# Mutational analysis of a minibinder against a ToxN/AbiQ family toxin

The target is a ToxN/AbiQ family toxin of a type III toxin-antitoxin system from Eubacteriales.

Target sequence: MSIRFYEVNTDYIDYLSRHEKHLFRNSKPNQRNTRKYVGIVVTVHELNYFIPLSSYKPKHNRMREMVDFLKIRDYAVLNINNMLPVPEGFYTPLNFAKIKDKRYQQLLQAEYRIIKSRQELIRKNAKIVYNRKTDPNDHSALSKRCNNFLLLERLAKSYQAK

Starting binder sequence: MSKEEVIDELLNFIYYPLMTGGDGEEDEKEERMEEIAKAVKKSGLSDEEVEKQIFNVFKEFGLSEKDFYEFKREWEEIQ

Folding the sequences together gives this model.
Amino acid sequence: MSIRFYEVNTDYIDYLSRHEKHLFRNSKPNQRNTRKYVGIVVTVHELNYFIPLSSYKPKHNRMREMVDFLKIRDYAVLNINNMLPVPEGFYTPLNFAKIKDKRYQQLLQAEYRIIKSRQELIRKNAKIVYNRKTDPNDHSALSKRCNNFLLLERLAKSYQAK
Amino acid sequence: MSKEEVIDELLNFIYYPLMTGGDGEEDEKEERMEEIAKAVKKSGLSDEEVEKQIFNVFKEFGLSEKDFYEFKREWEEIQ
Repeated sequence: MSIRFYEVNTDYIDYLSRHEKHLFRNSKPNQRNTRKYVGIVVTVHELNYFIPLSSYKPKHNRMREMVDFLKIRDYAVLNINNMLPVPEGFYTPLNFAKIKDKRYQQLLQAEYRIIKSRQELIRKNAKIVYNRKTDPNDHSALSKRCNNFLLLERLAKSYQAK
Repeated sequence: MSKEEVIDELLNFIYYPLMTGGDGEEDEKEERMEEIAKAVKKSGLSDEEVEKQIFNVFKEFGLSEKDFYEFKREWEEIQ
């Protein structure tokens, strides 16, 4: 299955963020555009996982890539540790043609080409990150910076049942 | 909080801004930093122990001593 960009329902993200404080928000008052997500990167317990796309900042030049931290050239970063499950009906494939801001659209298309070329690495790393965090014997720094995936899965199923 | 729990909270607070570069940073950053600084002070952790933990995060990401000392200056201003 090919990786795509998605939008995720904001009410759902707000719901999760009440229980997981590290979770990235879809928008902030000072942001022009809503957050985009990369998915589907792994499926566990019948839930599909998505990685939030984050802006590239100058400090990222000095940081090295890690299993949970990938650079999309100097356009974006992927924080796989912040991936989250989204139930069916609460994510929508991004339609590039509907993006009014042409510079933003072109940026996303450039990012998409790179992400597509790296999709096997992204999926492999998502599986590693999930397995490290959910291993009760893993006490690594990586594990500690991840979302609580098992908690988020319970919350996702509860939200879906409403 | 135990010393281990305080260290974990401190490290999680440091990871987020480093990995996002401030993207997704919230209005509560300064307030959260003050809360963690108070918890560290109350915990009885030595300055050396705290600095070692923070430095190891910067080393993990491949950041320089200069980057670490920029963070340390900000941290000390809260103390």

All structures and effects on binding described here are computational predictions, not laboratory measurements.

## 1. N12->L/Y16->F

With N12->L/Y16->F in the binder's first helix, predicted affinity increases greatly. L12 keeps the contact N12 makes with target H22 and also reaches R145, while F16 leaves target F24 for H22 and R145. Less polar side chains probably suit the histidine ring and the arginine's hydrocarbon stem, although neither mutation is tested alone. This variant becomes the incumbent.

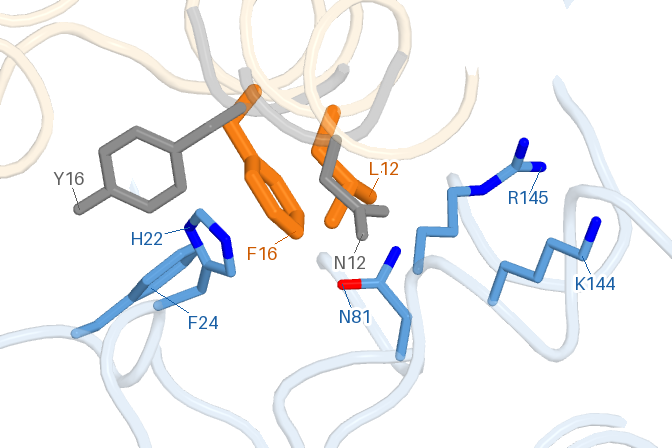
N12->L/Y16->F near target H22, F24 and R145, with old side chains gray, new ones orange and target residues blue. Dashes in these pictures mark polar contacts in a single prediction; a bond that most other predictions lack is treated as absent in the text.

## 2. D8->E/D23->N/G62->D

The modelled interaction gets much weaker with D8->E/D23->N/G62->D. In the incumbent, D8 forms a salt bridge with target K144, loop residue D23 pairs with target R35 and hydrogen-bonds to S55, and G62 only grazes the target. The variant cannot be placed reliably. Losing D23's charge or G62's flexibility could be responsible.

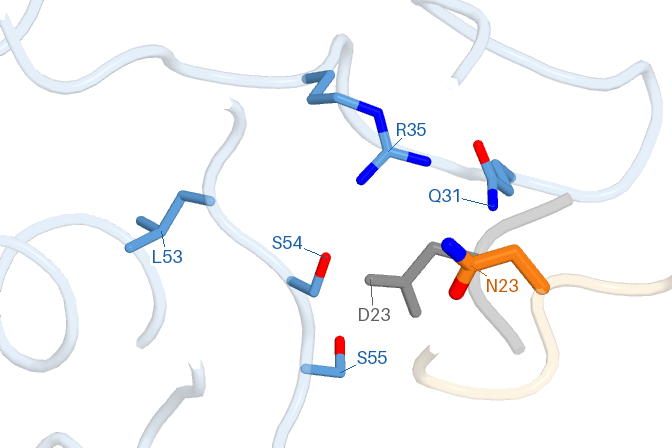
D23->N beside target Q31, R35 and S55.

## 3. E28->Q

E28->Q, in the second helix, is predicted to be tolerated, with no real change in affinity. Neither side chain touches the target consistently, which probably explains why the charge matters little. The incumbent stays.

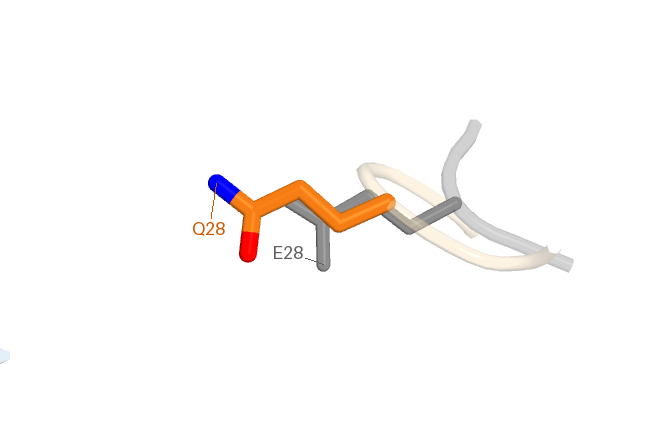
E28->Q, with no target residue close enough to draw.

## 4. M19->R/F61->Y

The M19->R/F61->Y variant is expected to be a much weaker binder. M19 lies against target F69 and R145. R19 keeps the F69 contact and adds a salt bridge to target D68 and hydrogen bonds to N79 and N81, but brings positive charge close to R145. Y61 retains the contacts of F61 with target M63, R64 and M66. Charge repulsion and the loss of D23's backbone-mediated bonds to target R35 and S55 may outweigh the gains in this setting.

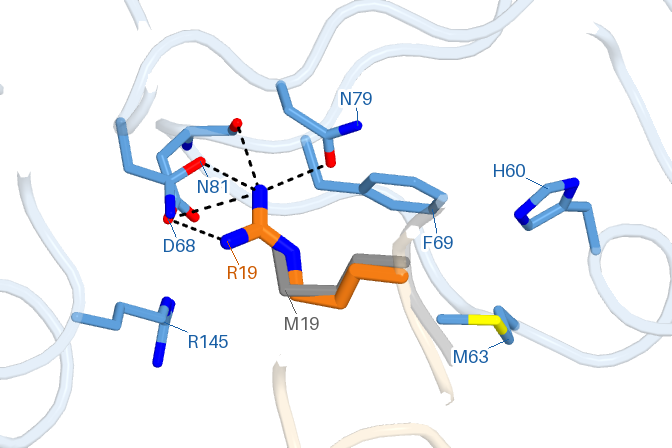
M19->R among target D68, F69, N79, N81 and R145.

## 5. G21->A/D67->T

G21->A/D67->T is predicted to be severely damaging, and leaves no dependable binding arrangement. G21 sits in a loop that skims target S54, S55, K57 and H60, where a methyl group might crowd the surface or restrict the backbone. Threonine, in the fourth helix, cannot replace the salt bridge from D67 to target R62. Either mutation could account for the result.

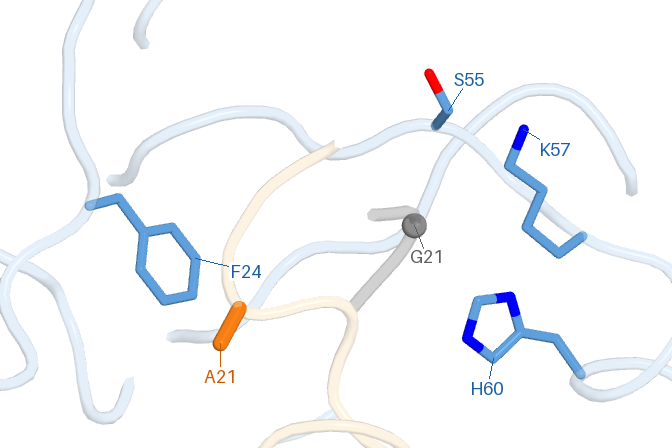
G21->A near target S55, K57 and H60, with the variant superimposed on the earlier design's pose.

## 6. F16->K/D23->M/E28->Q

Predicted affinity decreases sharply with F16->K/D23->M/E28->Q. K16 gives up target H22 and R145 for F24 and the backbone of K21. M23 still touches target R35 but loses the salt bridge and hydrogen bonds of D23. Since E28->Q is neutral alone, the other mutations are the likelier causes; lysine in particular seems a poor match for this basic patch.

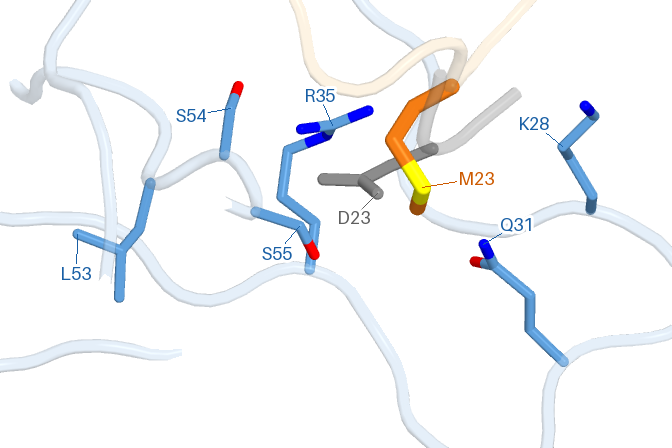
D23->M near target R35, S54 and S55.

## 7. D8->W/D23->Q/L63->M

D8->W/D23->Q/L63->M leaves predicted affinity about the same. W8 trades the salt bridge for nonpolar contact with target A141 and K144. Q23 drops the polar network of D23 and makes a backbone hydrogen bond to target K28, while M63 keeps contact with target M63 but not R62. Gains and losses may cancel, but D23 is evidently replaceable in this combination. The incumbent is retained.

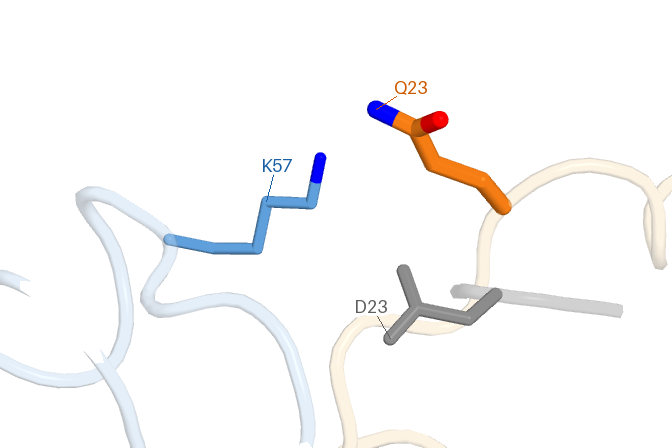
D23->Q near target K57, with the old binder superimposed on the new pose.

## 8. E9->D/D27->E/F61->Y

E9->D/D27->E/F61->Y is expected to reduce affinity greatly, and the binder's position becomes uncertain. In the incumbent, E9 and D27 form salt bridges with target K21 and K28, and F61 rests on target M63 and M66. Changing the acids' lengths may misalign those pairs, and tyrosine adds a hydroxyl to accommodate, but the effects cannot be separated.

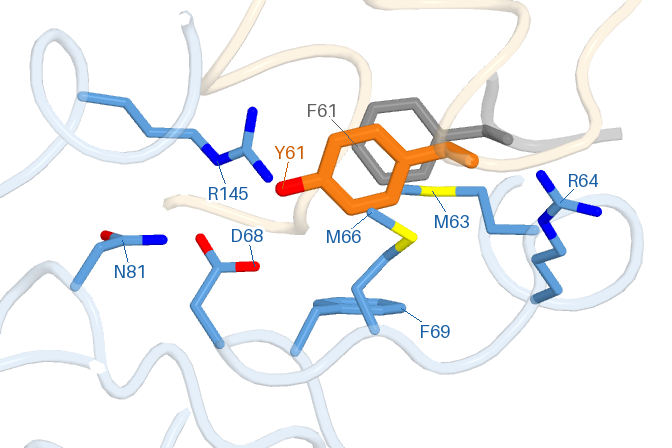
F61->Y beside target M63, M66 and F69.

## 9. E60->A/G62->P

With E60->A/G62->P, the modelled interaction gets far weaker and no reliable complex emerges. E60, in the third helix, lies against target M66, pairs with R145 and bonds through its backbone to R64. Alanine removes most of that side chain, while proline at 62 could distort the adjoining backbone that holds target R64.

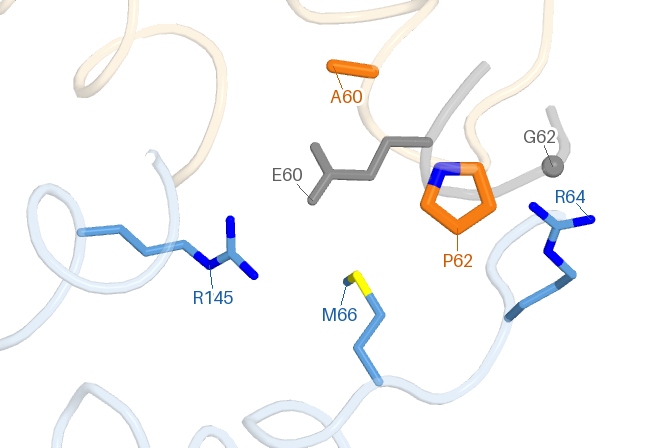
E60->A/G62->P near target R64, M66 and R145.

## 10. P17->A

P17->A is expected to enhance affinity. Both residues make the same backbone hydrogen bond to target K59, so direct contacts do not explain the gain. Removing proline may let the end of the first helix settle more comfortably. Elsewhere, L12 reaches target K144 and R32 engages target H22, although the salt bridges of E9 and E60 are lost. The variant becomes the incumbent.

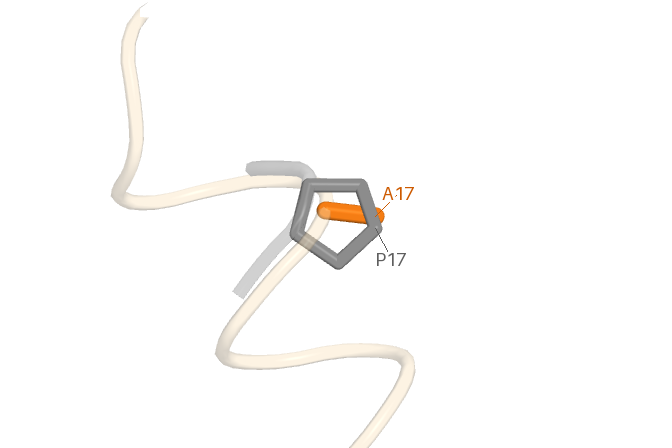
P17->A, with no target residue within drawing range.

## 11. R32->Q/L63->K

The R32->Q/L63->K variant is expected to be a weaker binder. Q32 loses the hydrogen bond and packing that R32 provides at target H22. K63 still touches target M63 and bonds to the backbone of target K59, but no longer contacts R62. Releasing H22 or adding positive charge to this basic region could explain the decline.

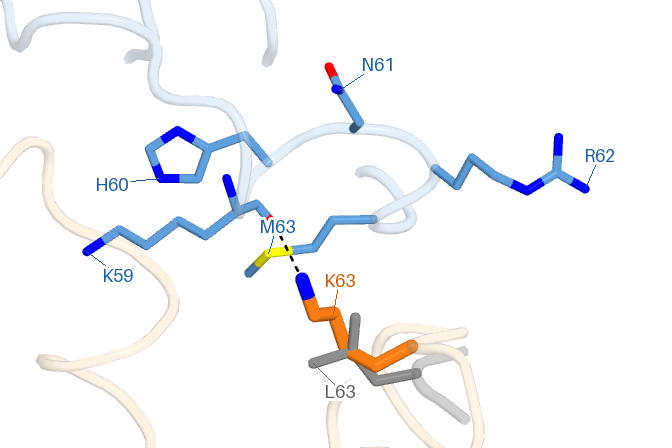
L63->K beside target K59, R62 and M63.

## 12. M19->R/T20->A/F61->Y

M19->R/T20->A/F61->Y is predicted to be advantageous and gives the new incumbent. R19 again pairs with target D68, touches F69 and bonds to N81, still close to R145. A20 gives up the contacts of T20 with target F24 and H60 but keeps a backbone bond to target K59. Y61 now also reaches target F69, and binder G22 forms a backbone hydrogen bond with target S55.

The same R19/Y61 pair fares badly in trial 4, which has P17 and T20. The alanines may let the loop adjust to the pair, although their separate roles are unresolved.

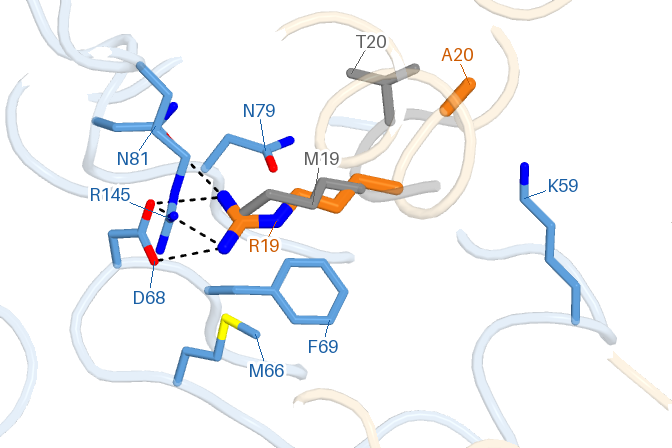
M19->R/T20->A near target K59, D68, F69, N81 and R145.

## 13. E28->Q/R32->K

Predicted affinity is essentially unchanged by E28->Q/R32->K. Q28 exchanges a salt bridge with target K28 for backbone bonds to target L23 and R25 and contact with F24. K32 preserves the hold on target H22 and adds a bond to the K21 backbone, while binder D8 loses target K144. These exchanges seem to balance, and the incumbent stands.

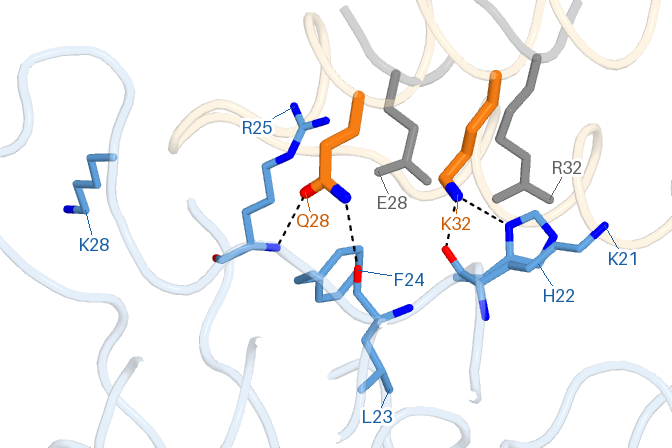
E28->Q/R32->K beside target K21, H22, F24, R25 and K28.

## 14. Q79->L

Q79->L is expected to have no appreciable effect on affinity. Neither residue at the binder's C-terminus makes lasting contact with the target, so the added hydrophobicity probably finds no partner. The mutation is not kept.

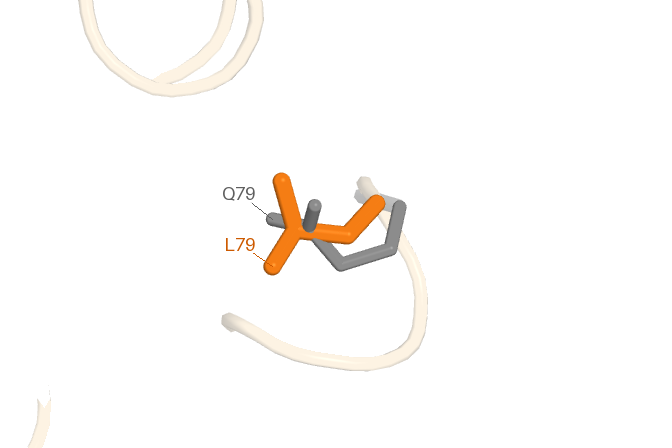
Q79->L, with no target residue near enough to show.

## 15. L12->K/E25->S/E60->M

L12->K/E25->S/E60->M is expected to reduce affinity substantially. K12 leaves target K144 and R145 for H22, plausibly through charge repulsion. S25 touches target K28 but abandons the contacts of E25, which lies against target F24, pairs with R35 and bonds to S54. M60 preserves the contacts with target R64 and M66, so the other mutations are more suspect.

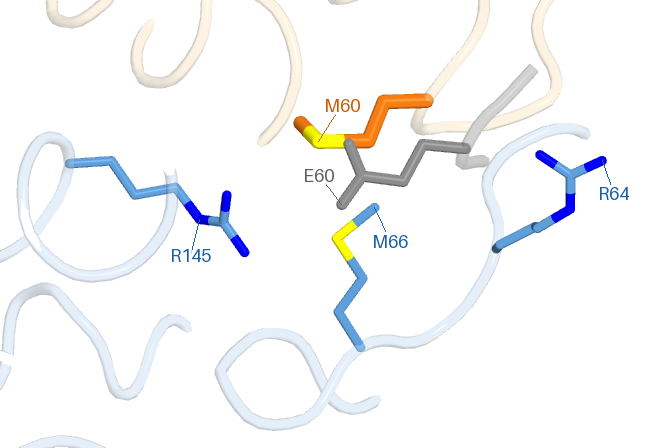
E60->M near target R64, M66 and R145.

## 16. Y15->L

Y15->L alone is predicted to be highly damaging. Y15, in the first helix, spans target A141 and R145, whereas leucine reaches only R145. The bond from G22 to target S55 and the contact of Y61 with target F69 also disappear. The broad ring probably helps seat the whole binder.

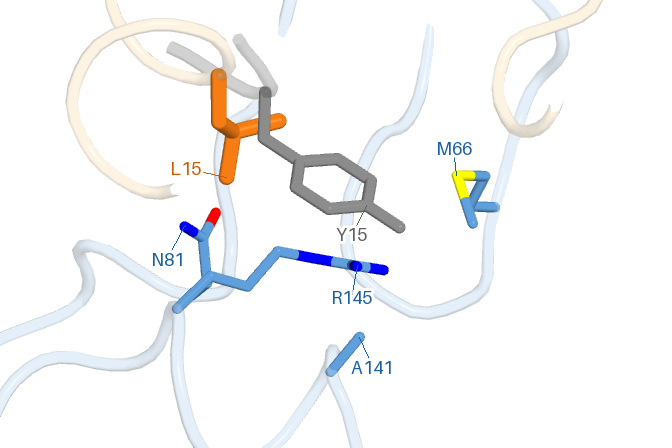
Y15->L beside target A141 and R145.

## 17. E25->I/D27->E/E60->T

The modelled interaction gets much weaker with E25->I/D27->E/E60->T. I25 disengages from target F24, R35 and S54. E27 loses the hydrogen bond of D27 to target N30, and T60 keeps target M66 but not the backbone bond to R64. Together with trial 15, this suggests that E25 matters, without isolating it.

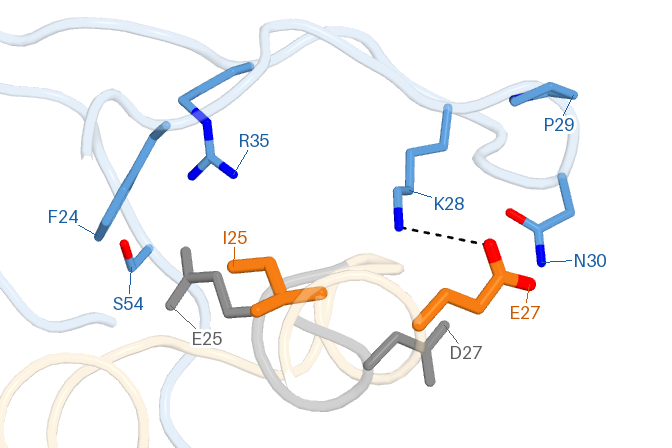
E25->I/D27->E near target F24, N30, R35 and S54.

## Final design and target preferences

The best design is the incumbent from trial 12. It carries N12->L/Y16->F/P17->A/M19->R/T20->A/F61->Y and is expected to be a much stronger binder than the starting design, with a confidently modelled interface.

Final binder sequence: MSKEEVIDELLLFIYFALRAGGDGEEDEKEERMEEIAKAVKKSGLSDEEVEKQIFNVFKEYGLSEKDFYEFKREWEEIQ

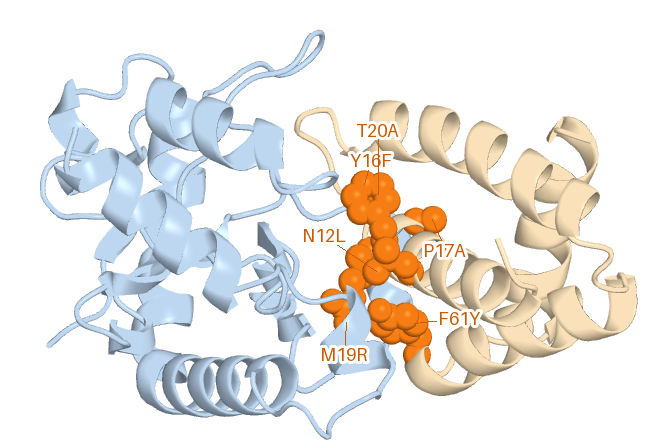
The final complex, with the target pale blue, the binder pale orange and side chains that differ from the start as orange spheres.

The predictions favor a first helix that presents nonpolar and aromatic side chains: L12 against target K144 and R145, Y15 across A141 and R145, and F16 near F24. They favor alanine over proline at binder position 17. An aromatic residue at 61 covers target M63 and M66, while the backbone of binder residues 59 to 61 holds target R64. R19, paired with target D68, and Y61 are favored only alongside A17 and A20.

Around this core, the predictions favor acids facing the target's basic residues, notably E25 at R35 and D67 at R62, and a long hydrogen-bond donor at binder position 32 for target H22. Positions 28 and 79 tolerate the mutations tried, and 8 and 23 can change in at least one combination.

The clearest mutation to avoid is Y15->L. On the weaker evidence of combined mutations, the predictions also disfavor lysine at binder positions 12, 16 or 63, replacing G21 or G62, lengthening D27, and removing E25 or E60.